# Interface mutations in a minibinder against a Bacillaceae McjB domain protein

The binder covered a surface formed by the target's N-terminal segment, the helix that follows it, and loops from farther along the chain. This surface offered a hydrophobic patch bordered by polar and charged side chains. The target was a Microcin J25-processing protein McjB C-terminal domain-containing protein from Bacillaceae, and the binder was a helical minibinder of 81 residues. All structures and effects described here were computational predictions, and none was confirmed by experiment.

Target sequence: MIPHFNSKLEFLQYLSNECIHNIEKIQLKHPQEKGIQKAYASTLNYLAKTEEASGGCHLISVMLHILLSEQGIENELVIGEVEDYEANTQFSHSWVEVDGEIFDPAIMHTLDGNVHPPVYNSVKLTLEPPTMEYGVSENKDALDKDAKRLLDMSVTSYLDAIKDYGYHKNFLWDEILKAGIGIIGYSNLSRLRKKYDSHFRVLKTK

Starting binder sequence: NRLSSDIALTIALRKWERFKEAGDEASQRNAHLVSVFIYAFFKGLTPDEFRELIGKYASPAESDQRTARELIGVFRAAKAQ

Computed backbone of the complex, before any changes:
Amino acid sequence: MIPHFNSKLEFLQYLSNECIHNIEKIQLKHPQEKGIQKAYASTLNYLAKTEEASGGCHLISVMLHILLSEQGIENELVIGEVEDYEANTQFSHSWVEVDGEIFDPAIMHTLDGNVHPPVYNSVKLTLEPPTMEYGVSENKDALDKDAKRLLDMSVTSYLDAIKDYGYHKNFLWDEILKAGIGIIGYSNLSRLRKKYDSHFRVLKTK
Amino acid sequence: NRLSSDIALTIALRKWERFKEAGDEASQRNAHLVSVFIYAFFKGLTPDEFRELIGKYASPAESDQRTARELIGVFRAAKAQ
């Protein structure tokens, strides 16, 4: 049955769910391919179900980073400027790289008002090459004010900063644990906080 | 190839938003036609297969037929290789 959508969020959720089916059609040359697929699909599924989807690329990249890192999968948490050739726009963004390939589920929920298919292994989940270039700036001066601030924050500091907005400091950690059911084994937040307090976003430039 | 998926999906979203804002019965049907477009797009249908599918959902009403023709055009432009 083809659904009716009642909101923009439901429209984007449908897109995300359809994109998840295409992940397995993009083969990786990585010994931990199934773990990467699982982390990416869990992150995209979380994004598809959250009411606060727009503007969340910085959180979503951190979620993917943790879900990969907890499986022992080497990855880089990256921040930089992204250029969309077709919309002739540029914006600050966070994503993950594995072996230099782009894993960016949050691109679909950017604040530019356009629909961008999620990117998996540098391929759009519509099974076509990306129309975007990642890391196009000369240096950090091109980053927006919020992105510049994030460059100096550890993953732990970033996640705990939710306490400054009236939430418990565990709130985002708990969301990551929920998304990571079946990926993150037995764990406590003290260990996670300690581990990821030494993890930072890496600036990508041209 | 005339349209990327980004542009085609953005056109679909903007049509859907306009139909939902209008809110009348015809516009609600047309919003559903956009859902058919999205379904066909990700299932990898050919433009001819999409034309047949959307024809099953579009009523004889002029607004439905116009919307279907527009979506078929966008689909063809996006799937042309």

Mutations always refer to the binder. Each mutant was compared with the parent sequence, meaning the best design up to that point.

## L9I/W16S

What L9I/W16S did to predicted binding was weaken it. In the binder's first helix, L9 had rested against target V115, while W16 had spanned target F5, N6, S7, K8 and F11. The mutant could not be placed reliably on the target. Serine cannot replace the broad face of an indole ring, a likely cause, although the two mutations were not separated.

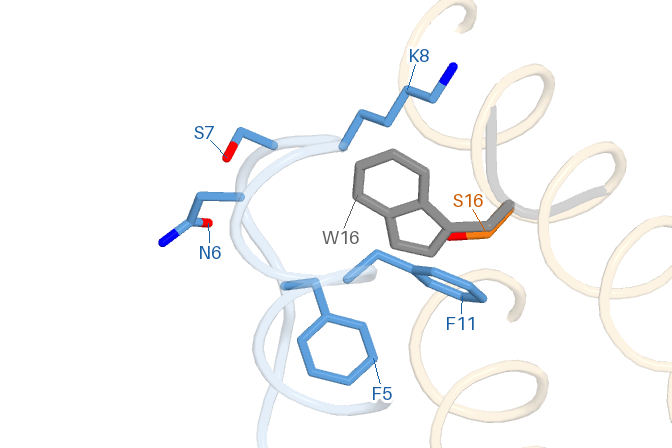
W16S overlaid on the parent's pose, with the old side chain in gray, the new one in orange, and target F5, N6, S7, K8 and F11 in blue. Here and below, any dashes link polar atoms that lie close in one sampled model; the description keeps to bonds found in a majority of the models.

## W16N/V36M

Turning to W16N/V36M, this pair was predicted to hurt binding. It put a small polar amide in place of binder W16 and lengthened V36, which had contacted target I2 from the second helix. No dependable binding mode emerged. Lost aromatic packing, crowding at target I2, or both may have been responsible.

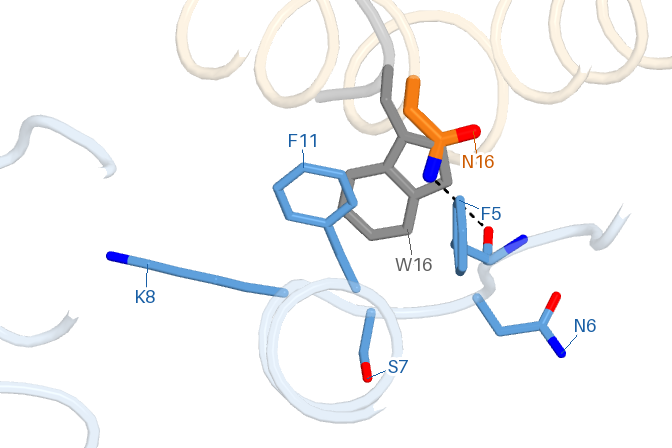
W16N beside target F5, N6, S7, K8 and F11.

## T10I/H32E

Model output for T10I/H32E indicated impaired binding. Binder T10 had lain against target N114 and hydrogen-bonded to the backbone of target V115. Binder H32 had bonded to the backbone of target I2 and touched target H4. The mutant's position was uncertain. Isoleucine lacks threonine's hydroxyl, and glutamate replaces a ring with a negative charge, so either could have disturbed these contacts.

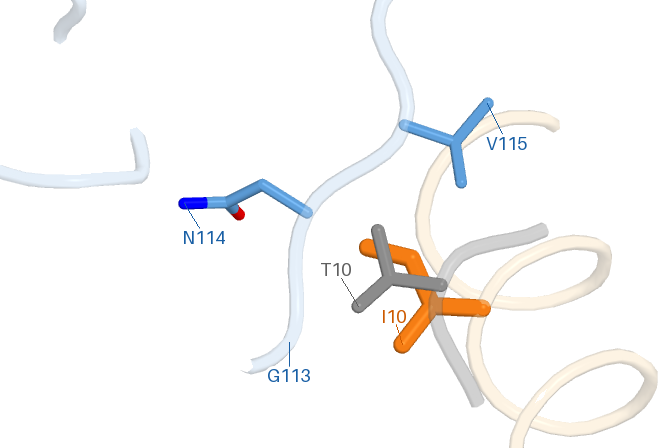
T10I beside target G113, N114 and V115.

## V36K

The predicted effect of V36K was to weaken binding. Valine had given target I2 a compact hydrophobic partner, and with lysine the complex had no well-defined arrangement. A charged side chain probably suited this nonpolar contact poorly. The starting design remained the parent sequence.

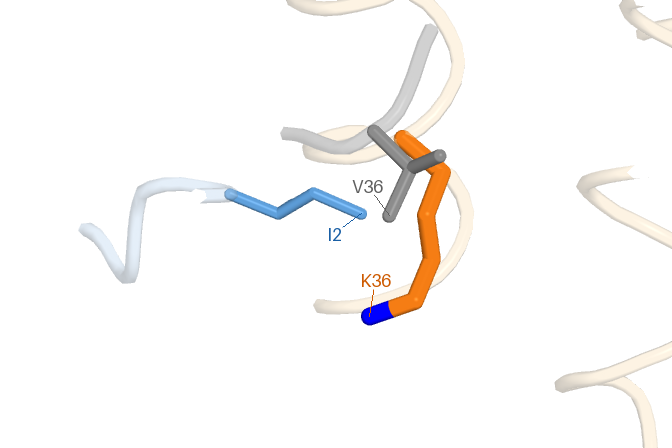
V36K beside target I2.

## K20M

As for K20M, it was predicted to help binding greatly. Lysine in the first helix had leaned on target N6, whereas methionine only grazed target F5 and N6. Elsewhere, binder H32 shifted its packing from target H4 to I2, and binder S35 and Y39 gained packing against target P3 and M1, respectively. Methionine's own contacts hardly explained so large a gain, which may instead have reflected better seating against the target's N-terminus. K20M was carried forward.

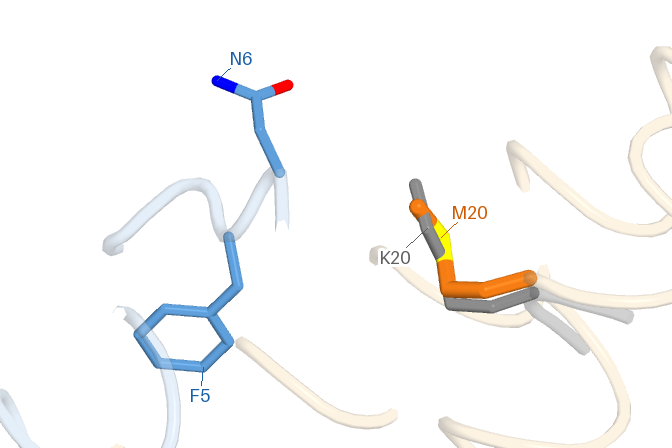
K20M beside target F5 and N6.

## R14L/W16A

Modelling of R14L/W16A showed severely impaired binding. Binder R14 had hydrogen-bonded to target N114 and the backbone of target G113, and W16 had covered target F5, S7, K8 and F11. No credible placement was found for the mutant. Neither replacement could reproduce those interactions, and the result resembled the other losses involving W16 without isolating that residue.

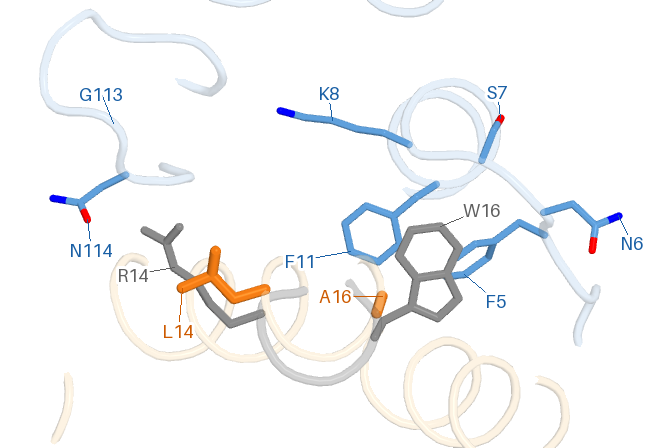
W16A and R14L with target F5, N6, S7, K8, F11, G113 and N114.

## L3I

What L3I did to modelled binding was strengthen it. Leucine, in the binder's N-terminal loop, had made no persistent contact with the target. Isoleucine brushed target E86, and neighbouring binder S4 gained a backbone hydrogen bond to that residue. The β-branched side chain may have favored a loop conformation suited to this bond. L3I joined K20M in the parent sequence.

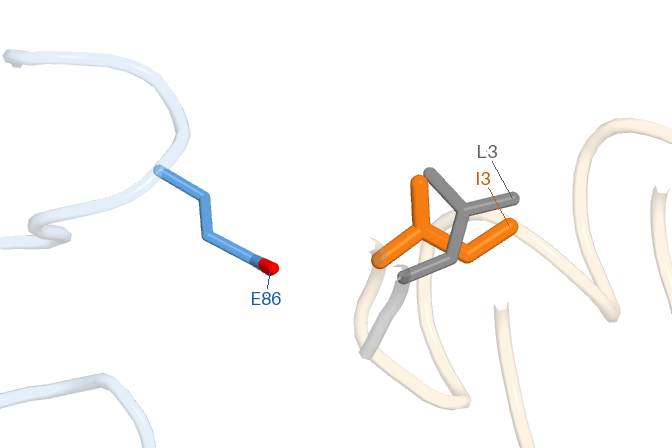
L3I beside target E86.

## L9G

In the case of L9G, predicted binding suffered badly. Leucine had supplied a hydrophobic contact with target V115, and the glycine mutant had no reliable docked position. Glycine both removes the side chain and tends to destabilize helices, so the damage may have extended along the first helix.

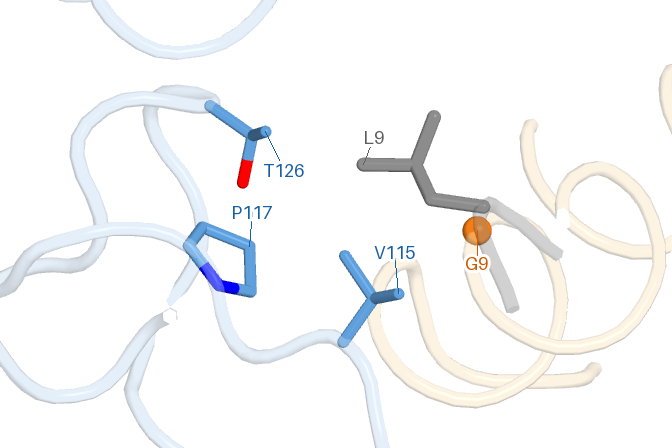
L9G with target V115, P117 and T126.

## D6W

Model output for D6W pointed to greatly impaired binding. Aspartate, early in the first helix, had formed a salt bridge with target K124 and a hydrogen bond with target H116, despite lying near the target's acidic E86 and E128. Tryptophan instead lay against target V115, P117, P118 and T126. Binder S4 also lost its backbone bond to target E86, and binder L9 lost contact with target V115. The new packing apparently could not compensate for these losses.

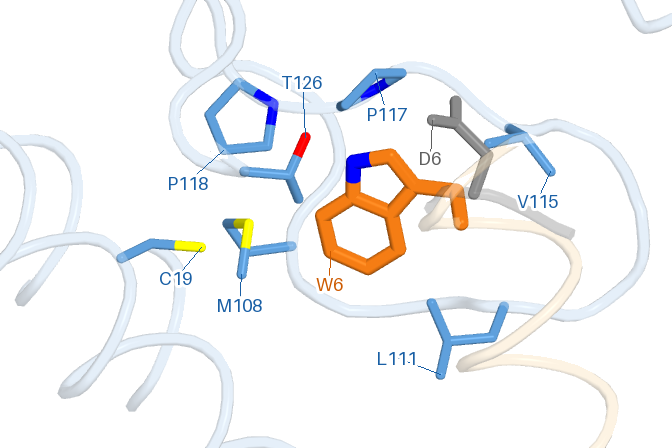
D6W among target C19, M108, L111, V115, P117, P118 and T126.

## S5K/R14H

The computed effect of S5K/R14H was to weaken binding. Binder S5 had hydrogen-bonded to target T126 and E128. Lysine bonded to the backbone of T126 and lay along both residues, but lost serine's side-chain bond to E128 and formed no salt bridge. Binder H14 bonded to the backbone of target G113, replacing arginine's bond to target N114. The backbone bond from binder S4 to target E86 and the bond from binder D6 to target H116 also disappeared, suggesting a disturbed polar network.

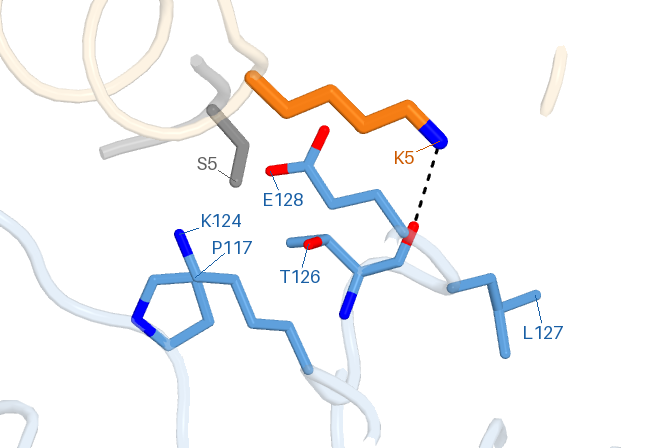
S5K with target P117, K124, T126, L127 and E128.

## S5H/I7R

Turning to S5H/I7R, this pair was predicted to help binding. Histidine retained a hydrogen bond to target T126, added one to its backbone, and rested against target E128, where the binder's backbone bond persisted but serine's side-chain bond was lost. Binder R7 only skimmed target E86, against which isoleucine had packed, and binder D6 gained packing with target K124. The contacts made histidine a plausible contributor, but arginine near an acidic residue could also have mattered. Both mutations entered the parent sequence.

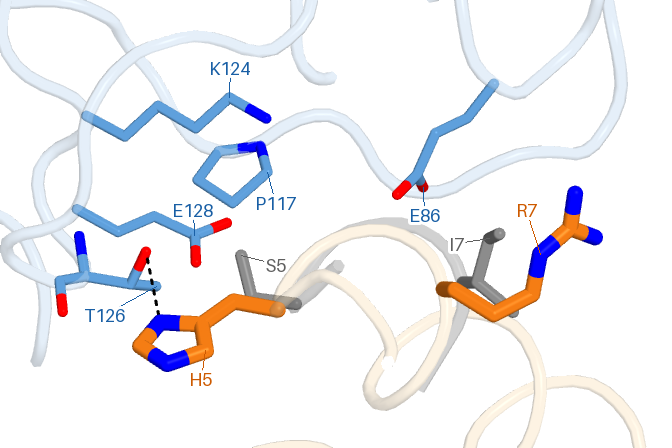
S5H and I7R with target E86, P117, K124, T126 and E128.

## R14K

Modelling of R14K showed essentially unaltered binding. Arginine had hydrogen-bonded to target N114 and the backbone of target G113, whereas lysine made only glancing contact with G113. Those bonds therefore seemed to contribute little, at least when a long, positively charged side chain remained. The parent sequence kept R14.

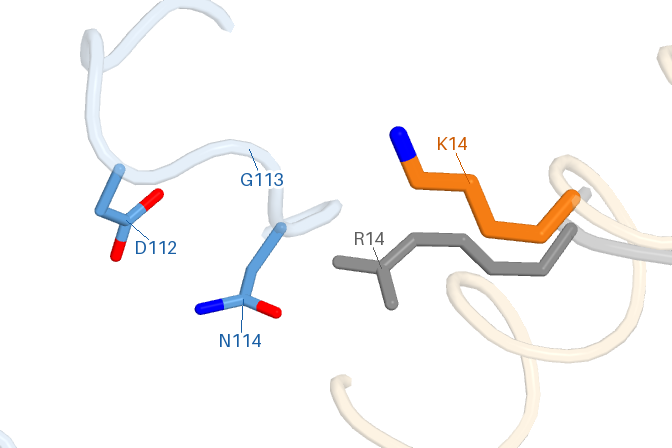
R14K beside target D112, G113 and N114.

## V34T

What V34T did to predicted binding was weaken it. Valine, in the second helix, had only just reached target F11, and threonine made no lasting target contact. Binder W16 also lost its packing against target F11, as did binder I38 against target L15. Because valine and threonine are similar in shape, the added hydroxyl probably unsettled the surrounding hydrophobic cluster.

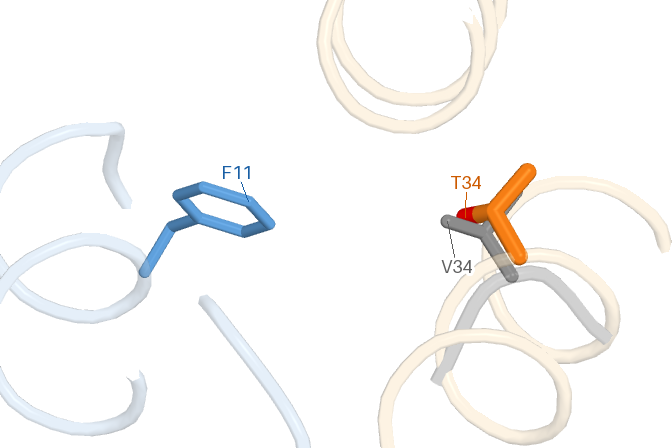
V34T beside target F11.

## S4D/L13Q

As for S4D/L13Q, it was predicted to hurt binding severely. Binder S4 had hydrogen-bonded to target E86, and L13 had nestled among target K8, F11 and V115. The mutant's orientation on the target was unresolved. Aspartate may have repelled E86, while glutamine brought a polar amide into a largely nonpolar site. Their separate shares could not be assigned.

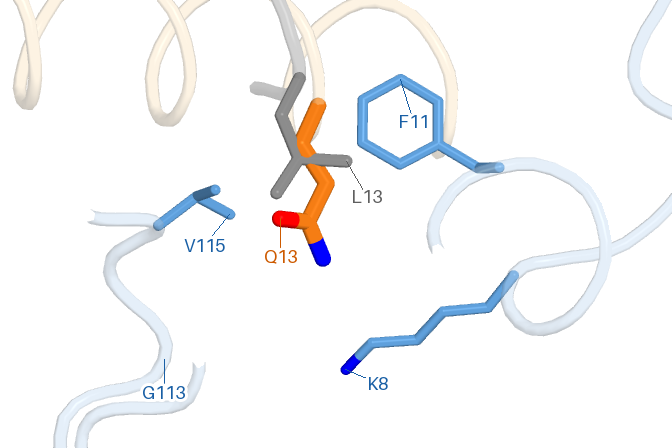
L13Q among target K8, F11, G113 and V115.

## S4H/H32Y

Model output for S4H/H32Y indicated impaired binding. Binder H4 traded serine's hydrogen bond to target E86 for one to E128 and contacted target E86, E128 and T131. Binder Y32 preserved the contact with target I2. Although binder R2 gained a salt bridge with target E128, binder H5 lost a hydrogen bond to target T126, binder D6 lost its bond to target H116, and binder F42 parted from target T126. These losses apparently outweighed the new contacts.

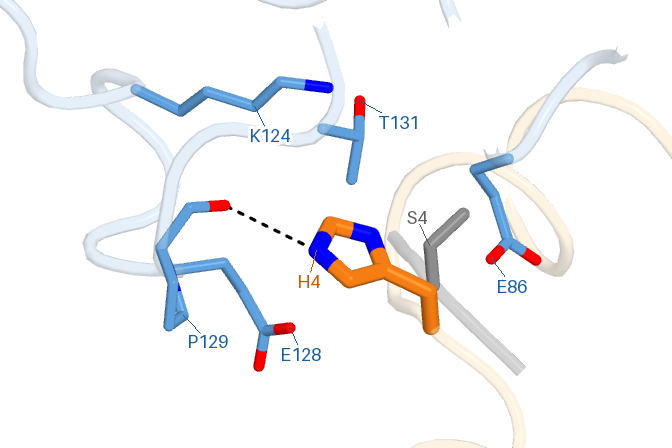
S4H with target E86, K124, E128, P129 and T131.

## M20Y

The predicted effect of M20Y was to weaken binding. Methionine had lightly touched target F5, whereas tyrosine pressed against target N6 and hydrogen-bonded to its backbone. At the other end of the first helix, binder H5 lost its bond to the backbone of target T126. The bulkier ring may have shifted the helix, and methionine was retained.

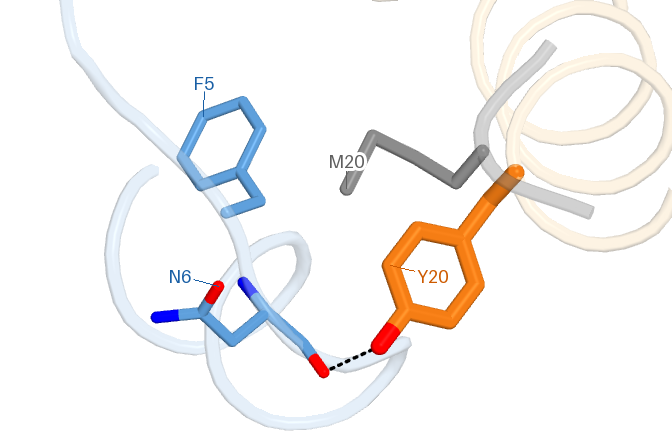
M20Y beside target F5 and N6.

## Best design and interface requirements

The best design was the S5H/I7R mutant, which carried L3I/S5H/I7R/K20M relative to the start. It was predicted to bind far better than the starting design, and its interface was modelled with confidence.

Final binder sequence: NRISHDRALTIALRKWERFMEAGDEASQRNAHLVSVFIYAFFKGLTPDEFRELIGKYASPAESDQRTARELIGVFRAAKAQ

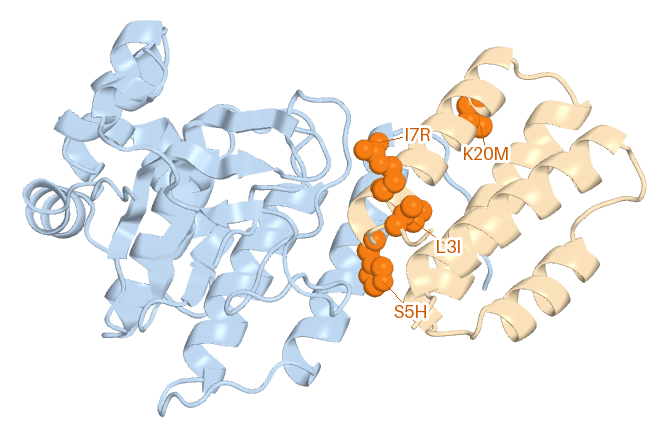
The final complex, with the target in pale blue, the binder in pale orange, and side chains that differ from the start as orange spheres.

The predictions favored a hydrophobic centre, with binder L9 and L13 against target V115, and L13 and a large aromatic W16 against target K8 and F11. The evidence for L13 and W16 came from their contacts and from double mutants. In the second helix, nonpolar valines were preferred at binder positions 34 and 36. Binder I38 and F42 covered the target helix, and Y39 and Y57 met its N-terminus, although none of these was varied.

At the polar border, the predictions favored binder S4 bonding to target E86, H5 bonding to target T126, an acidic D6 paired with target K124 and H116, and T10 bonding to the backbone of target V115. Isoleucine was preferred at binder position 3 and methionine at position 20, R7 was favored together with H5, and position 14 accepted arginine or lysine. The predictions disfavored shrinking the hydrophobic side chains or making them polar, replacing D6 with a bulky aromatic, and adding local contacts at the expense of the hydrogen bonds to target H116 and T126.